# Tuning an antibody Fv against archease from Synergistales

The site on this archease posed a problem of mixed chemistry. Its helices were rich in glutamates, while the neighbouring strands interspersed greasy side chains with hydroxyls and charges of both signs. A binder had to cover the nonpolar patches without stranding polar groups. All structures and binding outcomes here came from computation, not measurement.

Target sequence: MSWKIIDHEADSGFEAHGDTLDELFTESAAAFLFLCSGKSMASLQEEGLGTEFISLKATDLEELVVSWLNEILFLAETRLFFFVPSVVKVRTSPLSLYAEGLAAPCGTGALPVKAATYSGLAVQNVPAPYLRMIVDM

Starting Fv: VH: EVQLQESGPSLVKPSQTLSLTCSVTGDVKKINLWNWIRKFPGNKLEYMGYISKRGYTNYSPSLKSRISITRDTSKNQHYLQLNSVTSEDTATYYCASLILGYQTMEIYWGQGTTLTVSS VL: DIVMTQSHKFMSTSVGHRVSITCKASQDISPGLAWYQQKPGQSPKLLIYWASNRYTGVPDRFTGSGSGTDFTLTISNVQSEDLADYFCQQRYGDVVTFGGGTKLEIK

In silico complex, binder last:
Amino acid sequence: MSWKIIDHEADSGFEAHGDTLDELFTESAAAFLFLCSGKSMASLQEEGLGTEFISLKATDLEELVVSWLNEILFLAETRLFFFVPSVVKVRTSPLSLYAEGLAAPCGTGALPVKAATYSGLAVQNVPAPYLRMIVDM
Amino acid sequence: EVQLQESGPSLVKPSQTLSLTCSVTGDVKKINLWNWIRKFPGNKLEYMGYISKRGYTNYSPSLKSRISITRDTSKNQHYLQLNSVTSEDTATYYCASLILGYQTMEIYWGQGTTLTVSS
Amino acid sequence: DIVMTQSHKFMSTSVGHRVSITCKASQDISPGLAWYQQKPGQSPKLLIYWASNRYTGVPDRFTGSGSGTDFTLTISNVQSEDLADYFCQQRYGDVVTFGGGTKLEIK
């Protein structure tokens, strides 16, 4: 499992890899949080105040990953914390995601990320879990 | 792994303050939340509250006016205070540590200590 | 507060049998449900988290199921050492709450 930042003109994006969809979605959140905060997931975890849950349903993997990252962004914008995932479970019948994590405080300033989008989006489970996305900055 | 041990008095008089200590050993730096739970003589469990790594506390509403949870990070200890106790506070008190890691959730419990509130 | 109800305070079974312990939440808490076992003289031990995930080291005869408001812990091939109190717990709301417990007796 891993992630890295990629550049695309005025915006940035990321690639992520996992051994499972659970790990892939965890790595995608780590990359996205880094774009939002400039901090590693380990650093954000040290700032955690209490536990939070996210639960989502989707019709396909593309919708699930976009919804996942936009929910993280939504919490940062409206509840002023970064959701730092610890356990992420992706189920395929029906396609859904459950996550538990810590709420790390975020500042009240505007975030550099505007949205997770379908732009440049590639997500797959086979032959190996992989995700690439261009994030609206 | 984490090991926890509760300590404190076994008897407290009504209207006094209950004070308990939880001593923690092992992978202490991994702990995210330090919790207190109690079990009443009628076999009922009640979650009392927690303190986080950064000192944020969250208490059960029924106890909020009387409870305090604090930490001493230099001693790897955390403490429970419950003010103005009555016989209804007689219970076995447990401390527990929650560790949230990469795709892991771990919880470790102390052995429990029985505290009686009686004249 | 989210109320967790275990309708049976006591259940009795025999070694080798199957037993199901139920828990009902006052609102949808999926998947934030855990099951604990507490044997006499011991501290609680986590069995199941996120409704159906078996905790490390828990025998596969323990299974969790259910979603929404209705949850079940099933113990197949019951063993004599399964004599214990069983509690459900929710962590979905702001305040963690437990069910009233179910004592399993082995005859």

Numbering runs sequentially along each chain, without an antibody numbering scheme. H: and L: mark the binder's heavy and light chains, and unprefixed residues belong to the target. Each trial was built on and compared with the reference, the best design up to that point.

## Trial 1: H:L100Y

H:Leu100, in CDR-H3, packed against Ser86 and Leu102, and its backbone hydrogen-bonded to Gln45. Tyrosine there gave a better predicted binder, which became the reference. It kept those contacts, lay against Glu100, and added hydrogen bonds to Thr51 and Glu100. A ring tipped with a hydroxyl probably suited a patch that was both greasy and polar.

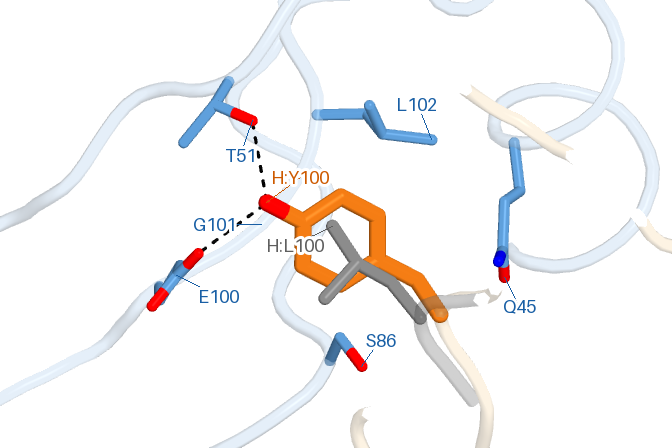
H:L100Y near Thr51, Ser86, Glu100 and Leu102, with the old side chain gray, the new one orange and target residues blue. In every panel, a dashed line is a polar contact in that particular model; the description keeps to bonds found in a majority of the models.

## Trial 2: H:Y100F, L:R91L, L:G93E

H:Tyr100 bonded to Thr51 and Glu100, L:Arg91 in CDR-L3 formed a salt bridge with Glu100, and nearby L:Gly93 grazed Phe53. The changes were expected to hurt badly. Phenylalanine kept the packing but lost both side-chain hydrogen bonds, leucine traded the salt bridge for a backbone bond to Tyr98, and glutamate gained nothing. Depriving Glu100 of two polar partners was a plausible cause.

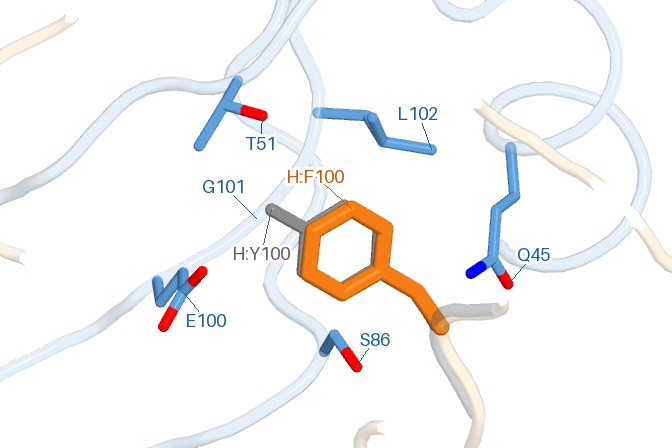
H:Y100F beside Thr51, Glu100 and Leu102.

## Trial 3: H:Y100R, L:W50L, L:Y92T

Alongside H:Tyr100, this trial changed L:Trp50 of CDR-L2, which covered Val87 to Lys89 and Tyr98 to Glu100, and L:Tyr92, which brushed Phe53. The result was a far poorer predicted binder. Arginine formed a salt bridge with Glu100, but leucine abandoned Val87 to Lys89, and threonine remained marginal. CDR-H3 also lost its bond to Gln45 and rearranged those to Ser86. The new charge pair may not have repaid these losses.

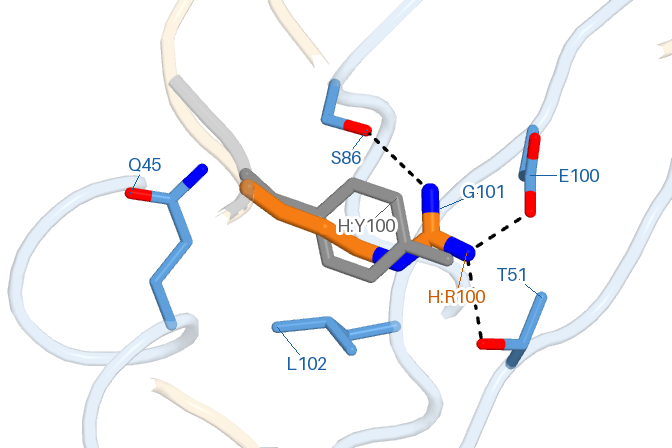
H:Y100R beside Thr51, Ser86 and Glu100.

## Trial 4: H:S52L, H:R54K, H:Y102S

In CDR-H2, H:Ser52 bonded to the Leu49 backbone and H:Arg54 engaged Glu46 and Glu47. In CDR-H3, H:Tyr102 rested on Met1, Glu23, Thr26 and Glu27, hydrogen-bonding to the last. Predicted binding fell sharply, and the complex could not be modelled reliably. Losing the ring over that helix was one possible cause.

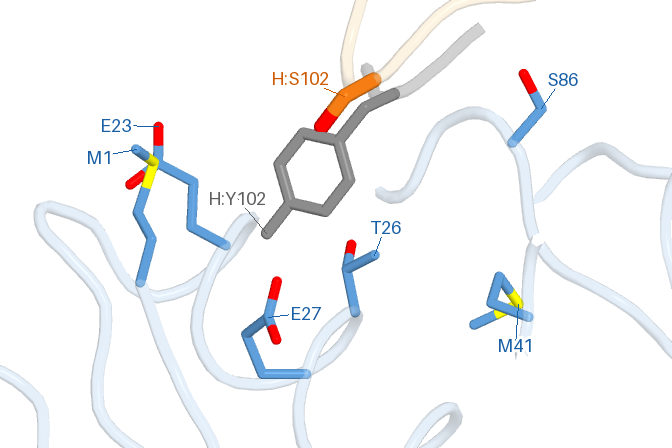
H:Y102S near Met1, Glu23, Thr26 and Glu27.

## Trial 5: H:Y100N

This single change replaced the tyrosine that spanned Thr51, Ser86, Glu100 and Leu102. It was expected to hurt severely, and no dependable pose emerged. Asparagine can hydrogen-bond, but probably lacked both the reach and the nonpolar surface needed here.

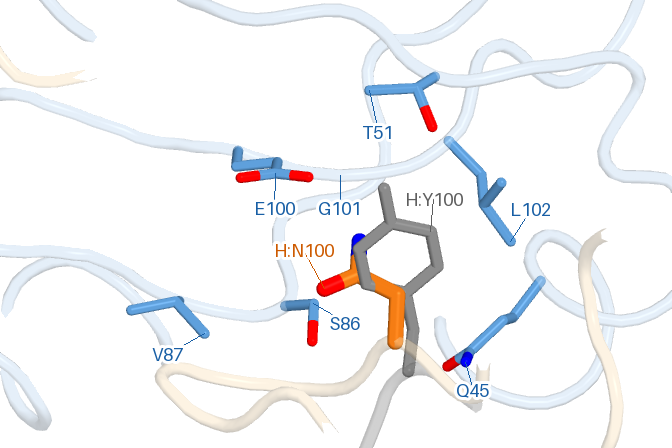
H:Y100N overlaid on the reference pose, near Thr51, Ser86 and Glu100.

## Trial 6: H:S52Y, H:Y102F, L:Y49R

H:Ser52 sat against Leu49, H:Tyr102 bonded to Glu27, and framework residue L:Tyr49 had no stable target contact. This variant was a much poorer predicted binder. The new tyrosine spread over Gly48 to Gly50 and Leu102, phenylalanine retained only Met1 and Glu23, and arginine found no partner. CDR-H3 lost backbone bonds to Gln45 and Ser86, suggesting that added bulk or the missing hydroxyl had displaced the loop.

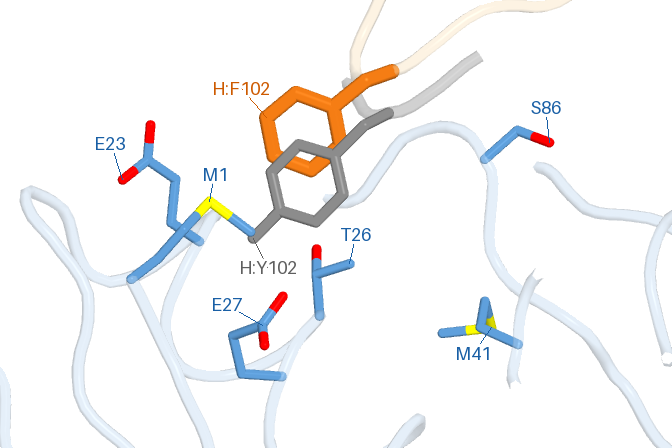
H:Y102F near Met1, Glu23 and Glu27.

## Trial 7: H:Y100L, H:Y102N, L:S52P

Both CDR-H3 tyrosines, the partners of Glu100 and Glu27, were replaced, along with L:Ser52, which skimmed target Arg91. Together these changes were expected to hurt greatly. Leucine packed only on Leu102, while asparagine and proline made glancing contacts. The loop had probably lost two anchors at once.

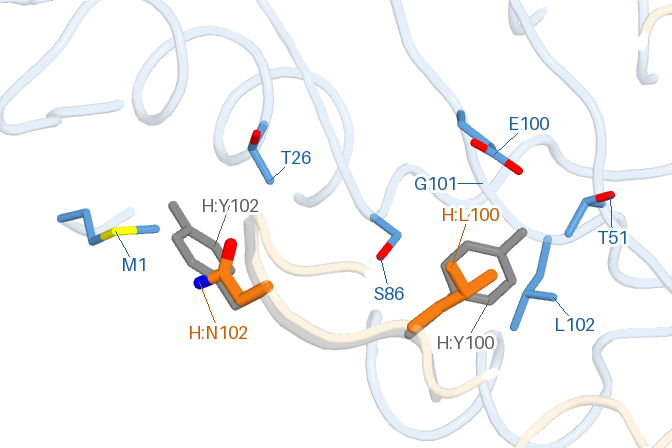
H:Y100L and H:Y102N near Met1, Thr26, Glu100 and Leu102.

## Trial 8: H:L33Y, H:Y56A, L:G93S

H:Leu33 in CDR-H1 lightly touched Gly50 and Thr51, H:Tyr56 in CDR-H2 packed on Leu49, and L:Gly93 grazed Phe53. A far poorer predicted binder resulted, without a trustworthy pose. Crowding near Gly50 or uncovering Leu49 could have been responsible.

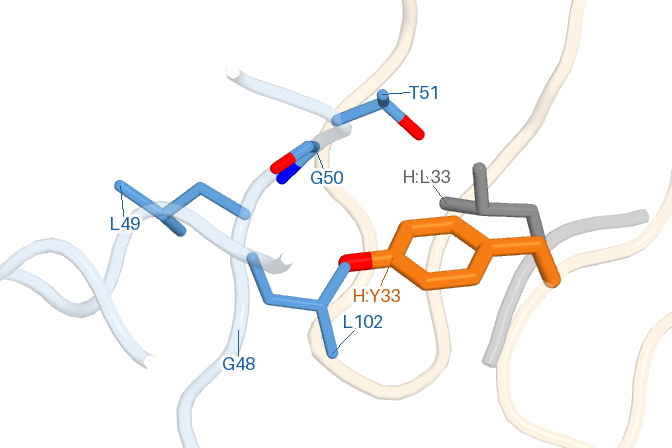
H:L33Y overlaid on the reference pose, near Leu49, Gly50 and Thr51.

## Trial 9: H:K53A, L:P31W, L:Y92F

H:Lys53 in CDR-H2 paired with Glu46, L:Pro31 in CDR-L1 packed on Tyr98, and L:Tyr92 brushed Phe53. Predicted binding was about unchanged, so the reference stayed. Alanine gave up the salt bridge, tryptophan extended onto Lys89 and target Arg91, and phenylalanine settled on Ser55 and Tyr98. The added packing may have offset the lost charge pair.

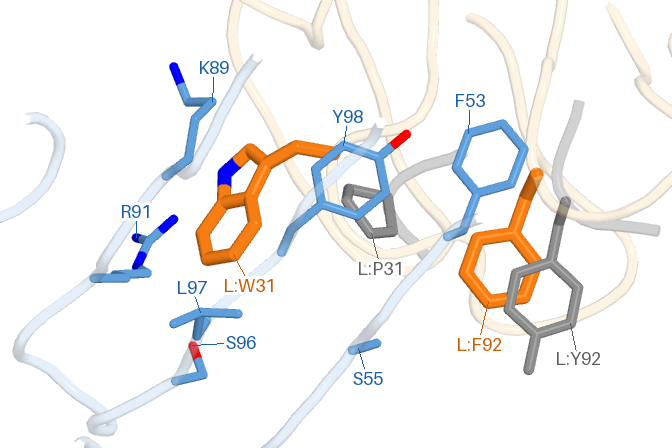
L:P31W and L:Y92F near Ser55, Lys89, Arg91 and Tyr98.

## Trial 10: H:L33S, H:Y102K, L:N53L

H:Leu33 lay near Gly50, H:Tyr102 covered the helix around Glu27, and L:Asn53 in CDR-L2 just reached Lys89. The combination was expected to hurt heavily, and its pose was uncertain. Lysine matched the helix's negative charge but perhaps could not replace a flat ring, although the other changes could also have contributed.

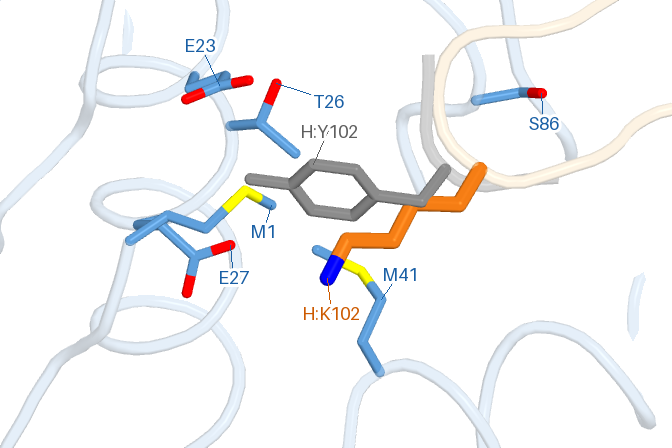
H:Y102K near Glu23, Thr26 and Glu27.

## Trial 11: H:L33W, H:R54Y, H:Y56A

These positions faced a single stretch of target: H:Leu33 near Gly50, H:Arg54 salt-bridged to Glu47, and H:Tyr56 on Leu49. The variant was a far poorer predicted binder, with no reliable placement. As in trial 8, a larger residue at H:33 accompanied H:Y56A, so their effects could not be separated from each other or from the lost charge.

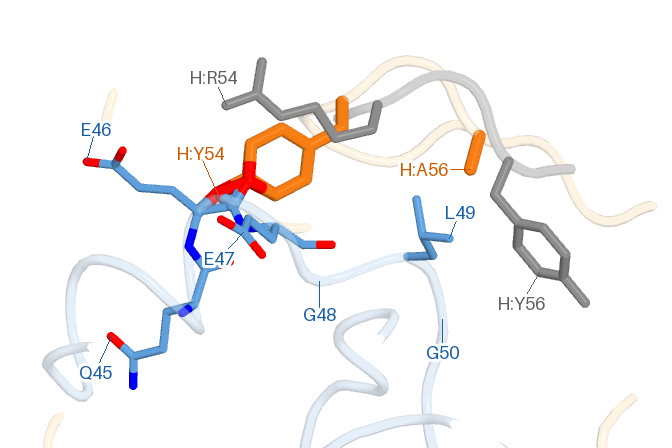
H:R54Y and H:Y56A near Glu46, Glu47 and Leu49.

## Trial 12: H:Y102R, L:R91Y, L:G93F

H:Tyr102 bonded to Glu27, L:Arg91 paired with Glu100, and L:Gly93 lay near Phe53. Changing all three was expected to hurt considerably, a large drop. The new arginine bridged to Glu27 but packed only on Met1. Tyrosine at L:91 met Phe53 instead of Glu100, and phenylalanine made no lasting contact. Weakened contact at two sites likely added up.

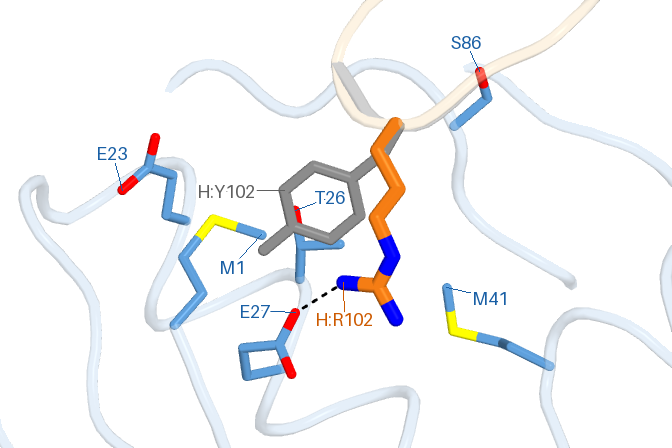
H:Y102R near Met1 and Glu27.

## Trial 13: H:Y102R

Here the tyrosine over Met1, Glu23, Thr26 and Glu27 was replaced alone. This gave a poorer predicted binder, though by less than in trial 12, implicating that trial's light-chain changes too. Arginine again paired with Glu27 and left Glu23 and Thr26 uncovered. The salt bridge apparently did not make up for the ring's packing.

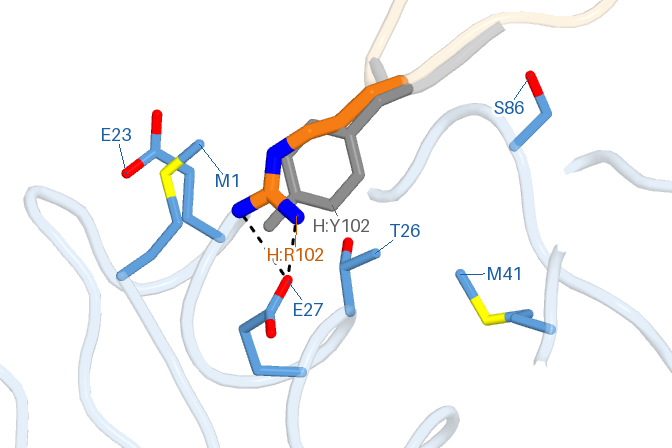
H:Y102R near Met1, Glu23, Thr26 and Glu27.

## Trial 14: H:G101K, L:Y92F, L:G93S

H:Gly101 in CDR-H3 bonded to Ser86 through its backbone, while L:Tyr92 and L:Gly93 skimmed Phe53. The set was expected to help, and all three changes entered the reference. Lysine kept the backbone bond, phenylalanine packed on Ser55 and Tyr98, and serine stayed peripheral. L:Arg91 gained a backbone bond to Tyr98, although L:Trp50 lost some packing. A better-seated CDR-L3 was a plausible reason, but L:Y92F had also appeared in the neutral trial 9 and was never tested alone.

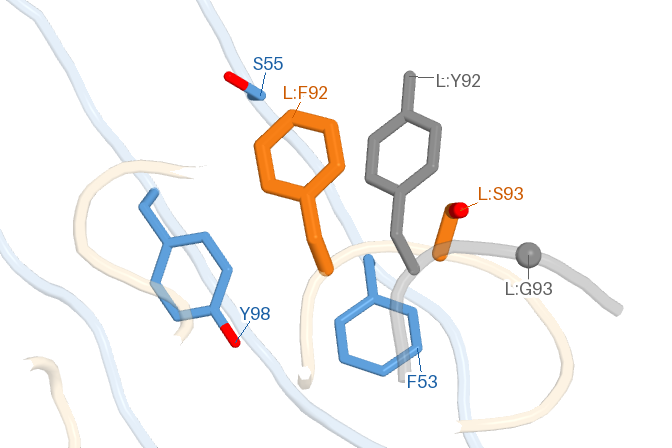
L:Y92F and L:G93S near Phe53, Ser55 and Tyr98.

## Trial 15: H:Q103I, L:R91F, L:F92Y

H:Gln103 in CDR-H3 hydrogen-bonded to Thr26 and to the backbones of Ser86 and Val88. L:Arg91 held Tyr98 and Glu100, and L:Phe92 packed on Ser55 and Tyr98. Their replacement produced a much poorer predicted binder with no credible pose. Isoleucine and phenylalanine lack polar side-chain groups, so the bonds made by the glutamine and arginine side chains were probably missed.

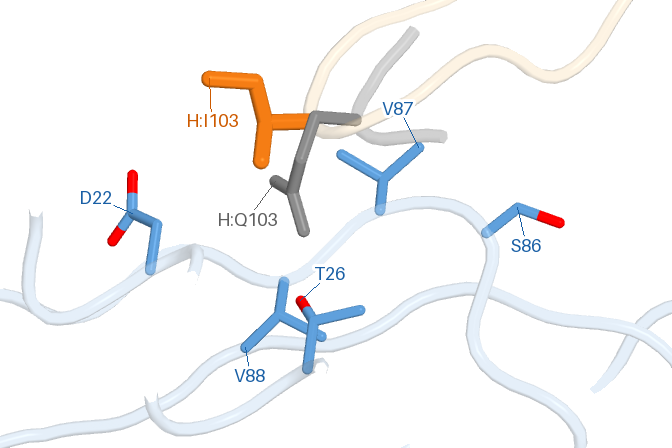
H:Q103I near Thr26, Ser86 and Val88.

## Trial 16: H:S52A, H:M105I, L:N53D

H:Ser52 bonded to and packed on Leu49, H:Met105 in CDR-H3 grazed Glu100, and L:Asn53 just reached Lys89. The variant was a better predicted binder and became the reference. Aspartate formed a salt bridge with Lys89, alanine kept the Leu49 packing without the hydrogen bond, and isoleucine had no persistent contact. H:Tyr100 gained packing on Thr51, while H:Arg54 lost its bond to Glu46. The new charge pair was a likely contributor, though it was not isolated.

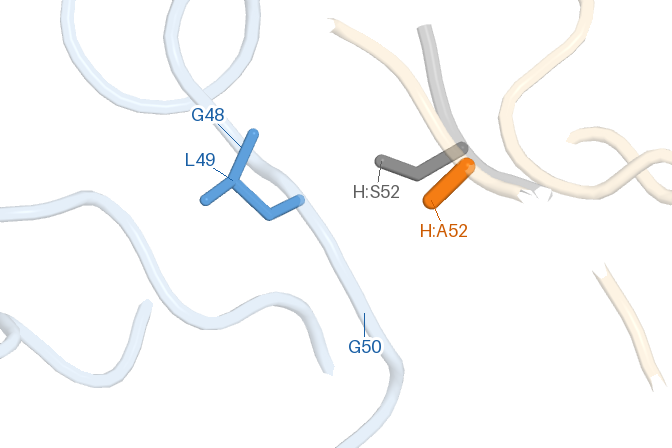
H:S52A beside Gly48, Leu49 and Gly50.

## Trial 17: H:Y100W, L:G32Y, L:W50Y

H:Tyr100 bonded to Gln45, Thr51 and Glu100, L:Gly32 in CDR-L1 brushed Tyr98, and L:Trp50 covered Val87, Lys89 and Tyr98. These aromatic replacements were expected to hurt badly. Tryptophan kept the packing but none of the hydrogen bonds. L:Tyr32 packed on Phe53 and Tyr98 and bonded to Ile54 and Ser55, while L:Tyr50 left Tyr98 and bonded to Glu100. Elsewhere, a bond to Ser86 and the salt bridge from L:Asp28 to Lys57 disappeared, suggesting that the added bulk had shifted the fit.

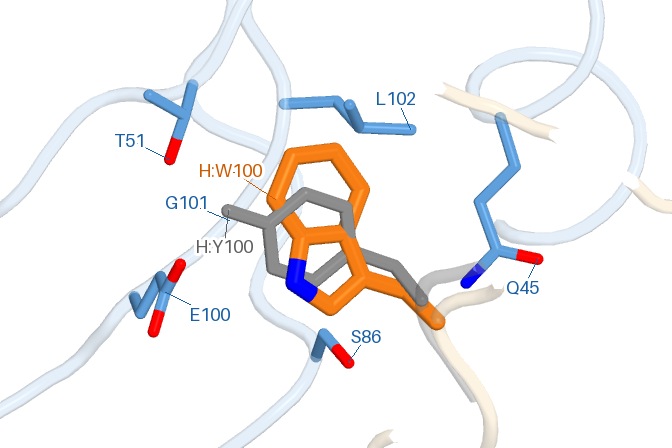
H:Y100W beside Thr51, Ser86, Glu100 and Leu102.

## The resulting design

The best design came from trial 16 and carried H:S52A, H:L100Y, H:G101K, H:M105I, L:N53D, L:Y92F and L:G93S. It was a far better predicted binder than the starting Fv, with a confidently modelled interface.

Final Fv: VH: EVQLQESGPSLVKPSQTLSLTCSVTGDVKKINLWNWIRKFPGNKLEYMGYIAKRGYTNYSPSLKSRISITRDTSKNQHYLQLNSVTSEDTATYYCASLIYKYQTIEIYWGQGTTLTVSS VL: DIVMTQSHKFMSTSVGHRVSITCKASQDISPGLAWYQQKPGQSPKLLIYWASDRYTGVPDRFTGSGSGTDFTLTISNVQSEDLADYFCQQRFSDVVTFGGGTKLEIK

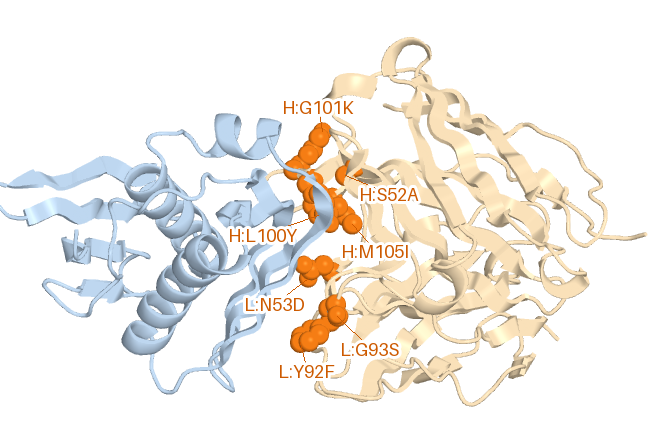
The final complex, with the target pale blue, the binder pale orange and side chains differing from the start as orange spheres.

## What the target wants from a binder

The predictions favored an interface centred on CDR-H3, with hydroxyl-bearing rings at two positions. H:Tyr100 covered Leu102 while bonding to Thr51 and Glu100, and H:Tyr102 covered the helix while bonding to Glu27. Single changes supported both choices. H:Gln103 linked Thr26 to the strand at Ser86 and Val88, and the loop's backbone bonded repeatedly to Ser86.

Evidence for the surrounding positions came only from combined changes. It favored opposite charges at L:Arg91 for Glu100 and L:Asp53 for Lys89, and aromatic packing from L:Trp50 and L:Phe92 around Tyr98. Beside Leu49, it favored a small residue at H:52 and the ring of H:Tyr56.

The predictions argued against shrinking either CDR-H3 tyrosine, trading a ring's broad contact for a lone salt bridge, removing the polar partners of Glu100, or adding bulk that cost CDR-H3 its backbone hydrogen bonds.